Reading substitutions in a nanobody against shikimate kinase

A methionine in a loop near the start of shikimate kinase lies far along the chain from the phenylalanines and alanines that join it in one hydrophobic patch. This patch and a neighbouring loop rich in charged residues form most of the site for the nanobody examined here. The target enzyme comes from an unclassified member of the Cyanobacteriota. All structures and all effects of sequence changes are computed, not measured.

Target sequence: MFLQKDKSLIFLTGYMGAGKSTIGRRLAKQLGYKYTDTDKALEKKFKSSISGIFEKHGERVFRQAENELIERLSRRHHYVVSAGGGTLTRIETFYPASRSGVLVYLKAPVDVLFERAAFSLKDRPLLNEPDTENLFQERFKAREPYYTRSDFTVETHNRTSDDVIEDIIEWLDTLP

Starting nanobody: EVQLVESGGGLVQAGGSLRLSCVASGITSDLFYMAWYRQPPGNERDWVATIFGELIAYADSVKGRFTVSRDNAKNTLYLQMNSLEPEDTATYYCWDRRRKIWGQGTLVTVSS

A model of the two together, with the target as the first chain:
């Protein structure tokens, strides 16, 4: 049996603040496809938040469950998957997803992503607080190489969700 | 009418553990961008830990001993404090960075 890249299996990837859940749900609705969010699926499995899973079980258990989830999703069809910001930034998850479906990177400048996630431009820090924006940017830089290996990149800055979804669908229609 | 209410403080011996809770009420919150601060008696409020989405950072004095986590279904932020030292004695506050709201504080006393 041959695994073939299937354009009806769509993984949305990108950093926090990229709008993966909003775009993913609406894209799936427009295509008539099923939808899942990998972080929410893992939270449901463990009956815990992601940070709670890390606290109680550790990163290794979380990453192993993440690997298994991506392997299962890689066998689906007519599905939109919003991947957590770190989910498709490891070989163990990237390659199964990439071999089975199409990857779409929801891109925005990292400072725009920070503003979206923090709900404002950089606030004045309280005394002794760390530079959270710098930490945010450093993690983005470490993950960016995987995001840019996606099959399609769509810019989301200064664009409506409808515009982004239209671009994705138009691109999907160019595929055989 | 958004409020943050900390609980779980108390008296504990050095080497012991406590788990603090910060419950958000009044509106639906994902507790996406939260922090813990502490105010030792007679001193200024000092940063302990921040959670911002998947990013977590700790003050050097608590790294390896304290763990922050959250449960969005319960609108609760947690601080697990292990290997407590007398220097950890303080009133602990949660801080919602997006909404700029402080909790009322919960007192932790670590006896030698």
């Amino acid at each position: 049996m041959f695994l073939q890249k299937d354009k009806s299996l769509i993984f949305l990837t990108g950093y926090m603040g990229a709008g993966k859940s909003t775009i993913g749900r609406r894209l799936a609705k427009q295509l008539g496809y099923k939808y899942t969010d990998t972080d929410k699926a893992l939270e449901k499995k463990f009956k815990s938040s992601i940070s709670g899973i890390f606290e109680k079980h550790g990163e290794r258990v979380f990453r192993q469950a993440e690997n298994e989830l991506i392997e299962r999703l890689s066998r689906r069809h007519h599905y939109v998957v919003s991947a957590g910001g770190g989910t498709l930034t490891r070989i163990e998850t990237f390659y199964p997803a990439s071999r089975s479906g199409v990857l779409v990177y929801l891109k925005a400048p990292v400072d725009v992503l920070f503003e979206r996630a923090a709900f404002s431009l950089k606030d004045r820090p309280l005394l002794n607080e760390p530079d959270t924006e710098n930490l945010f940017q450093e993690r983005f830089k470490a993950r960016e190489p995987y995001y840019t290996r996606s099959d399609f990149t769509v810019e989301t800055h200064n664009r409506t969700s409808d515009d982004v979804i239209e671009d994705i669908i138009e691109w999907l229609d160019t595929l055989p | 009418e958004v409020q943050l209410v900390e609980s779980g403080g108390g008296l504990v011996q050095a080497g012991g553990s406590l788990r603090l809770s910060c419950v958000a009420s009044g509106i639906t919150s994902d507790l996406f961008y939260m922090a813990w601060y502490r105010q030792p008696p007679g001193n200024e409020r000092d940063w302990v830990a921040t959670i911002f989405g998947e990013l977590i950072a700790y003050a050097d004095s608590v790294k390896g001993r304290f763990t922050v986590s959250r449960d969005n279904a319960k609108n609760t932020l947690y601080l697990q404090m292990n290997s407590l030292e007398p220097e950890d004695t303080a009133t602990y506050y949660c801080w919602d960075r997006r909404r700029k709201i402080w909790g009322q504080g919960t007192l932790v006393t670590v006896s030698s």

Residues are numbered sequentially along each chain, without an antibody numbering scheme. In the starting model, binder F32 and Y33 in CDR1 and F52 and L55 in CDR2 cover the patch, which includes target M16, F114, A117, A118, T132 and F136. Basic residues in CDR3 meet target D123 and E129, while the framework reaches target L126 and E55. Each mutant is compared with the baseline, the best design so far, which at first is the starting nanobody.

The Y33G+F52P mutant is expected to be a much weaker binder. In the baseline, binder Y33 rests against target A118 and T132, and F52 lies among target F114, A117, A118, T132 and F136. Glycine and proline remove both rings, and the mutant has no reliable binding orientation. Lost packing is a likely cause, though the effects of the substitutions cannot be separated.

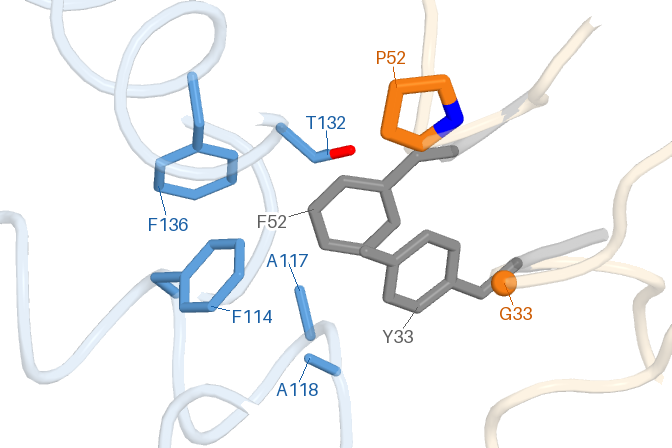
Y33G+F52P overlaid on the baseline pose near target F114, A118, T132 and F136, with old side chains in gray, new ones in orange and target residues in blue. The close-ups each come from a single predicted structure, whose polar contacts are dashed; the text counts only contacts that most of the models share.

With R97K in CDR3, the nanobody is expected to bind about as well as before. Lysine keeps the salt bridges to target D123 and E129, suggesting that either positive side chain serves here. Packing against E129 is lost, while binder Y33 gains a hydrogen bond to target D123. The baseline keeps its arginine.

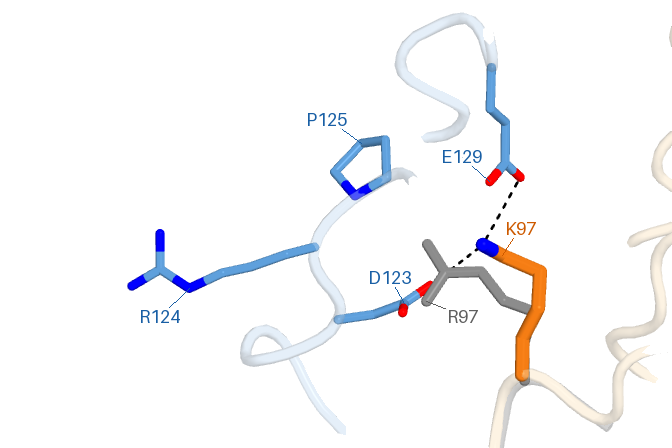
R97K beside target D123, R124, P125 and E129.

Combining G53L+L55R in CDR2 is expected to give a far weaker binder. Binder G53 only grazes target M16, whereas L55 nestles against target M16, L135, F136 and R139. The mutant cannot be placed with confidence. Leucine may crowd the loop, and arginine would bring positive charge to a greasy surface beside target R139.

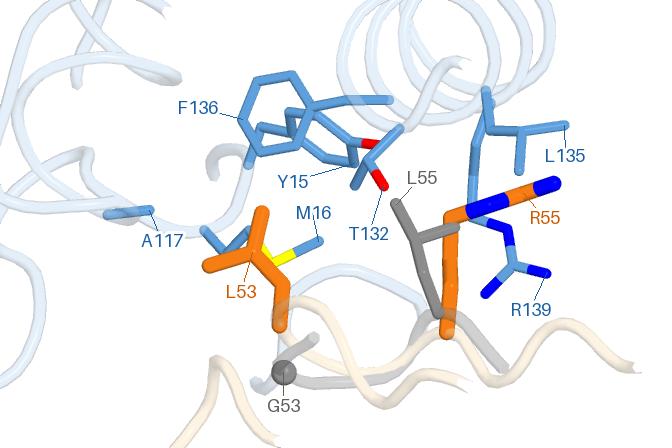
G53L+L55R overlaid on the baseline pose near target M16, L135, F136 and R139.

F32M in CDR1 is expected to make the nanobody a weaker binder. The phenylalanine lies against target M16 and A117, but the methionine only brushes target S51, and the nanobody shifts. Binder W47 and T50 gain contacts with target D131 and T132, respectively. However, binder Y33 loses its packing and R19 its salt bridge to target E55. A flexible side chain seems less able than the ring to hold the original orientation.

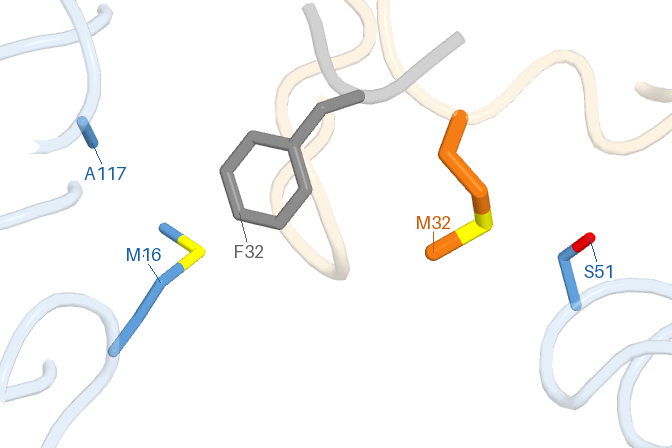
F32M with target M16, S51 and A117.

A much weaker binder is expected from G53S alone. The glycine has only a marginal contact with target M16, so direct contacts do not explain why the mutant lacks a dependable pose. CDR2 may need a backbone shape, or a close fit, that glycine allows.

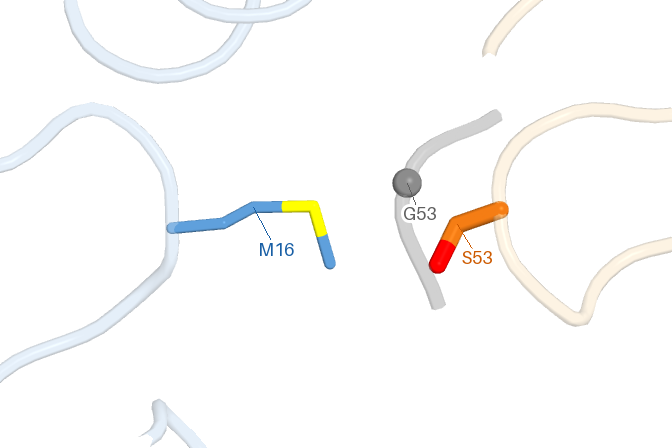
G53S beside target M16.

The F32I mutant is expected to be a far weaker binder. No convincing arrangement replaces the one in which the ring meets target M16 and A117. Isoleucine and methionine are both hydrophobic, so the flat shape of phenylalanine probably matters as well as its greasiness.

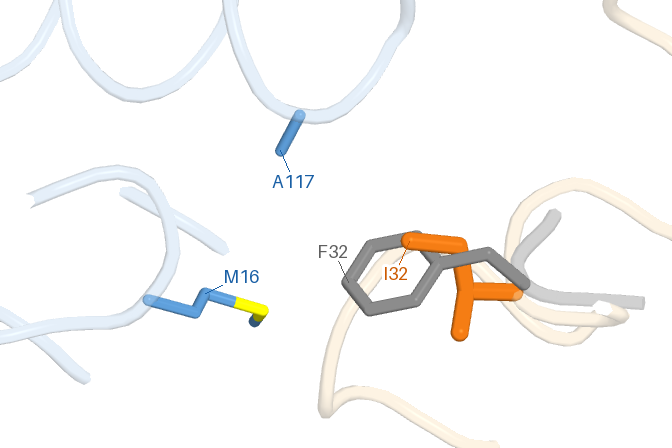
F32I overlaid on the baseline pose near target M16 and A117.

For L55V+R98Y, the expectation is a much weaker binder. Valine shortens the side chain that reaches target L135, F136 and R139. Tyrosine replaces a CDR3 arginine that hydrogen bonds to the backbone of target A117 and leans on F119. The resulting pose is uncertain, and either substitution could be responsible.

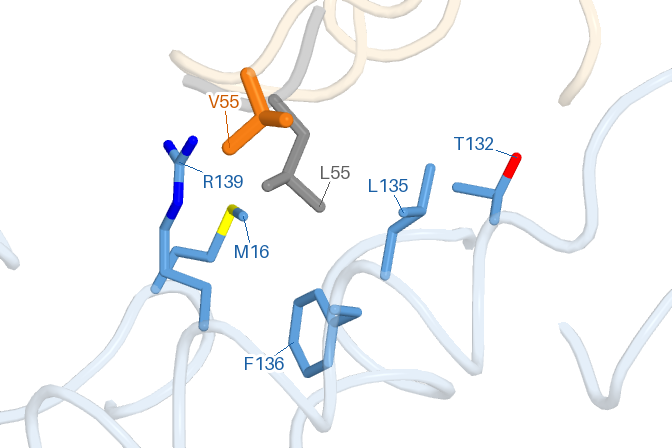
L55V overlaid on the baseline pose near target M16, L135, F136 and R139.

The Y33W+E54D mutant is expected to be a stronger binder. Tryptophan keeps the packing against target A118 and T132, extends to F114 and hydrogen bonds to T132. Its larger ring and polar NH appear well suited to a hydrophobic surface containing a hydroxyl group.

In CDR2, the shorter D54 keeps a backbone hydrogen bond with target R139, and its salt bridge moves from target R143 to R139. It also leaves target M16 and comes near the like-charged target D39, a possible cost. Elsewhere, binder F52 takes up contact with target M16 as L55 lets go, and binder R97 now bonds to the backbone of target R124 and no longer pairs with D123. Neither substitution can be credited alone, and both enter the baseline.

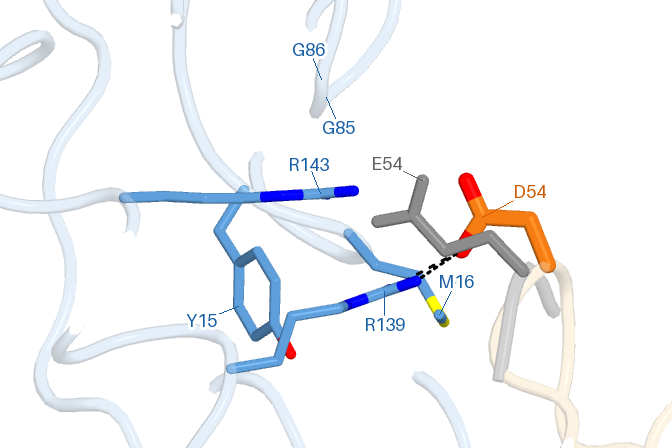
E54D with target M16, R139 and R143.

W95F in CDR3 is expected to leave binding about the same. The tryptophan touches target L126, while the smaller phenylalanine makes no consistent target contact, and binder R97 loses its bond to the target R124 backbone. These contacts seem dispensable, perhaps because the framework also covers L126. The baseline retains W95.

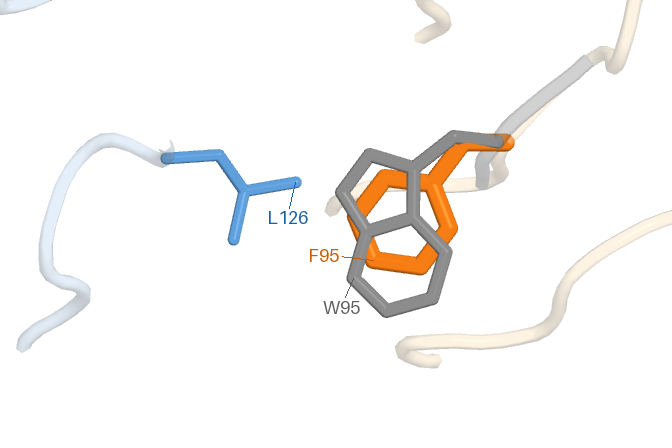
W95F beside target L126.

Together, D54G+R98F are expected to produce a far weaker binder. Glycine cannot form the salt bridge to target R139, and a phenylalanine side chain cannot donate arginine's hydrogen bonds to the backbone of target A117 and A118. Either loss might explain why the mutant finds no reliable placement.

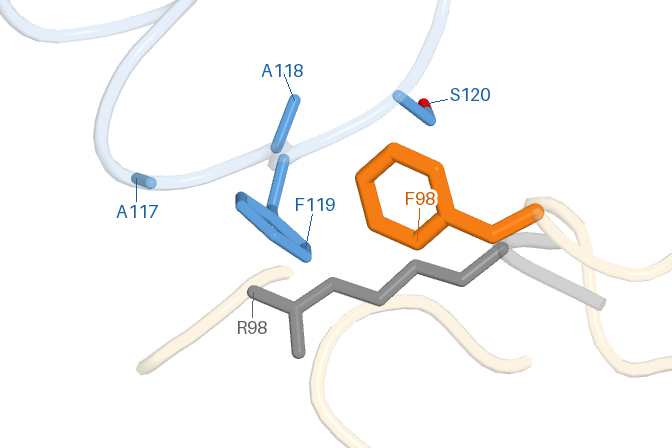
R98F overlaid on the baseline pose near target A117, A118 and F119.

On its own, W33N is expected to yield a much weaker binder. The tryptophan spans target F114, A118 and T132, and without it the pose becomes uncertain. Asparagine can form hydrogen bonds but offers little nonpolar surface, which points to ring packing as the main contribution of this position.

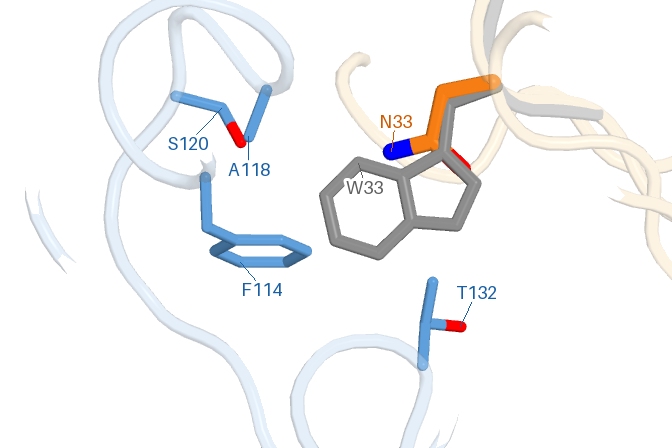
W33N overlaid on the baseline pose near target F114, A118 and T132.

A far weaker binder is also expected with W33H+R97Q. Histidine offers the patch a smaller, more polar ring, and neutral glutamine cannot keep the salt bridge to target E129. No trustworthy pose emerges, and the loss could reflect packing, charge or both.

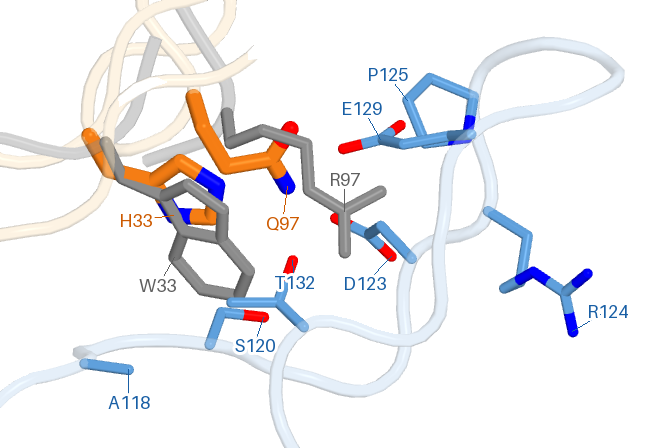
W33H+R97Q with target A118, D123, R124, E129 and T132.

The F32G+G53S mutant is expected to be a much weaker binder. It lacks the ring that meets target M16 and A117 and has no well-defined pose. G53S alone is already very damaging in the starting design, so this result says little about F32G itself.

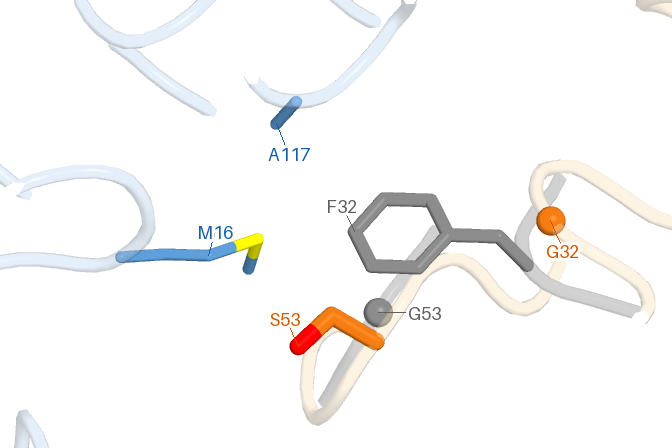
F32G+G53S overlaid on the baseline pose near target M16 and A117.

R97K, now made alongside W33 and D54, is expected to give a stronger binder. In this baseline, the arginine pairs with target E129 and bonds to the R124 backbone, whereas lysine forms salt bridges with both target D123 and E129. Binder Y37 gains packing against target E129, and W95 loses touch with target L126.

The same substitution makes little difference in the starting design, plausibly because arginine there already reaches target D123. A neutral substitution can therefore be worth retesting once its surroundings change. K97 joins the baseline.

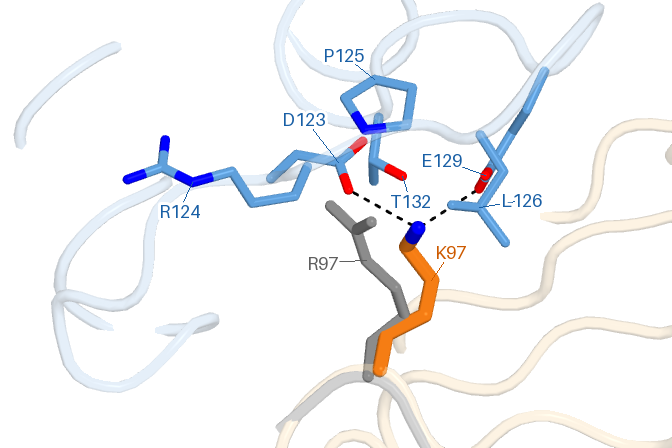
R97K with target D123, R124, L126 and E129.

With W33Y+I56L, a much weaker binder is expected. Tyrosine still meets target A118 and T132, but lacks tryptophan's packing against F114 and D123 and its hydrogen bond to T132. In CDR2, I56 only skims target S51, and leucine makes no lasting contact. Binder Y37 also loses its packing against target E129. The contacts point toward the smaller ring, although an effect of I56L on the loop cannot be excluded.

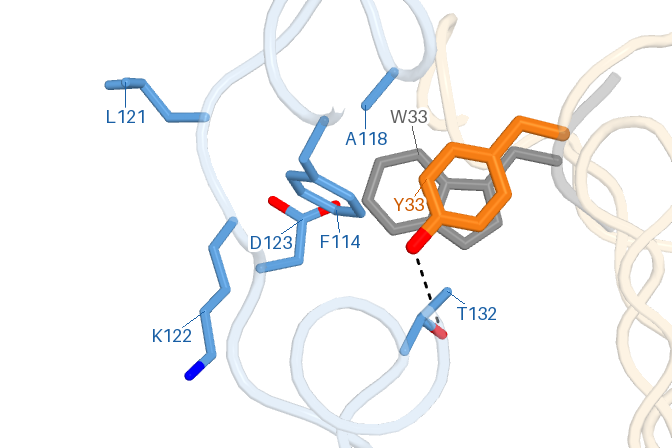
W33Y with target F114, A118, D123 and T132.

W33N+R98M is expected to make a far weaker binder. Besides the tryptophan, it removes an arginine that bonds to the target A117 backbone and lies along F119 and L121. The mutant cannot be positioned reliably. Since W33N alone is very harmful in an earlier baseline, the cost of R98M remains unknown.

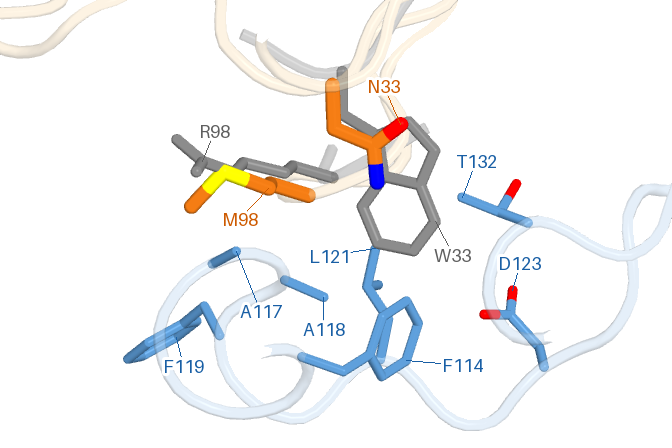
W33N+R98M with target F114, A117, F119, L121 and T132.

The F52Y+K97F mutant is expected to be a much weaker binder. Tyrosine adds a hydroxyl to a ring surrounded by target M16, F114, A117, A118, T132 and F136, where there may be little room for it. Phenylalanine removes the charge that pairs with target D123 and E129. Without a dependable pose, either explanation remains possible.

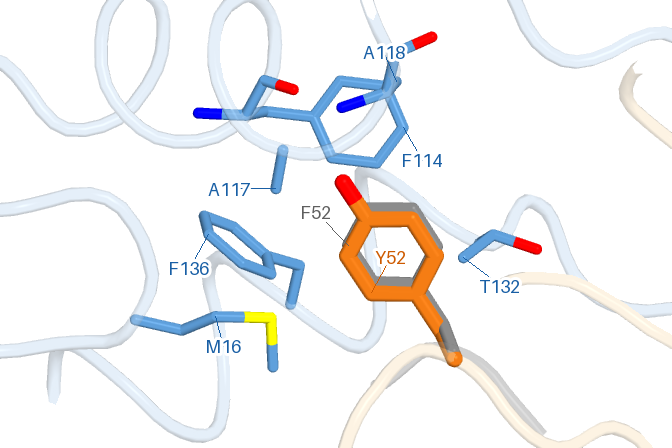
F52Y overlaid on the baseline pose near target M16, F114, T132 and F136.

The best design overall carries Y33W+E54D+R97K. It is expected to be a much stronger binder than the starting nanobody, and its interface is predicted with confidence.

Final sequence: EVQLVESGGGLVQAGGSLRLSCVASGITSDLFWMAWYRQPPGNERDWVATIFGDLIAYADSVKGRFTVSRDNAKNTLYLQMNSLEPEDTATYYCWDKRRKIWGQGTLVTVSS

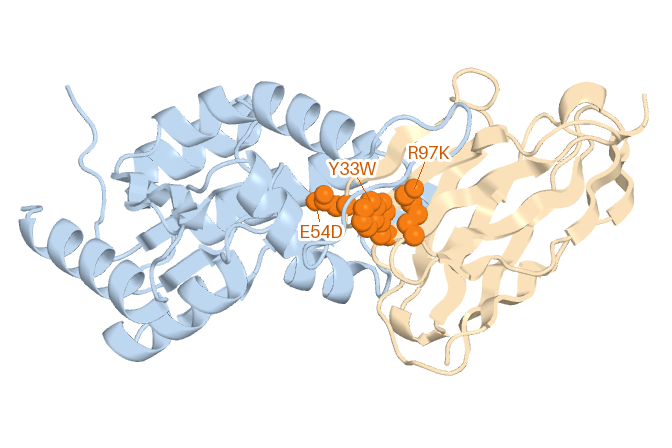
The final complex, with the target in pale blue, the binder in pale orange and the side chains changed by Y33W+E54D+R97K as orange spheres.

Against this target, the predictions favor aromatic side chains over the hydrophobic patch: phenylalanine at binder position 32 against target M16 and A117, and tryptophan at 33 across target F114, A118 and T132. They also favor glycine at binder position 53 and, alongside W33 and D54, lysine at 97 to pair with target D123 and E129. Binder F52 and L55 supply further nonpolar packing, D54 pairs with target R139, and R98 bonds to the target backbone, although the evidence for these comes only from combined substitutions. Binder position 95 tolerates a smaller ring. The predictions argue against shrinking or removing the CDR1 rings, adding a side chain at position 53 and, less certainly, putting polar groups into the patch or stripping the charges around its rim.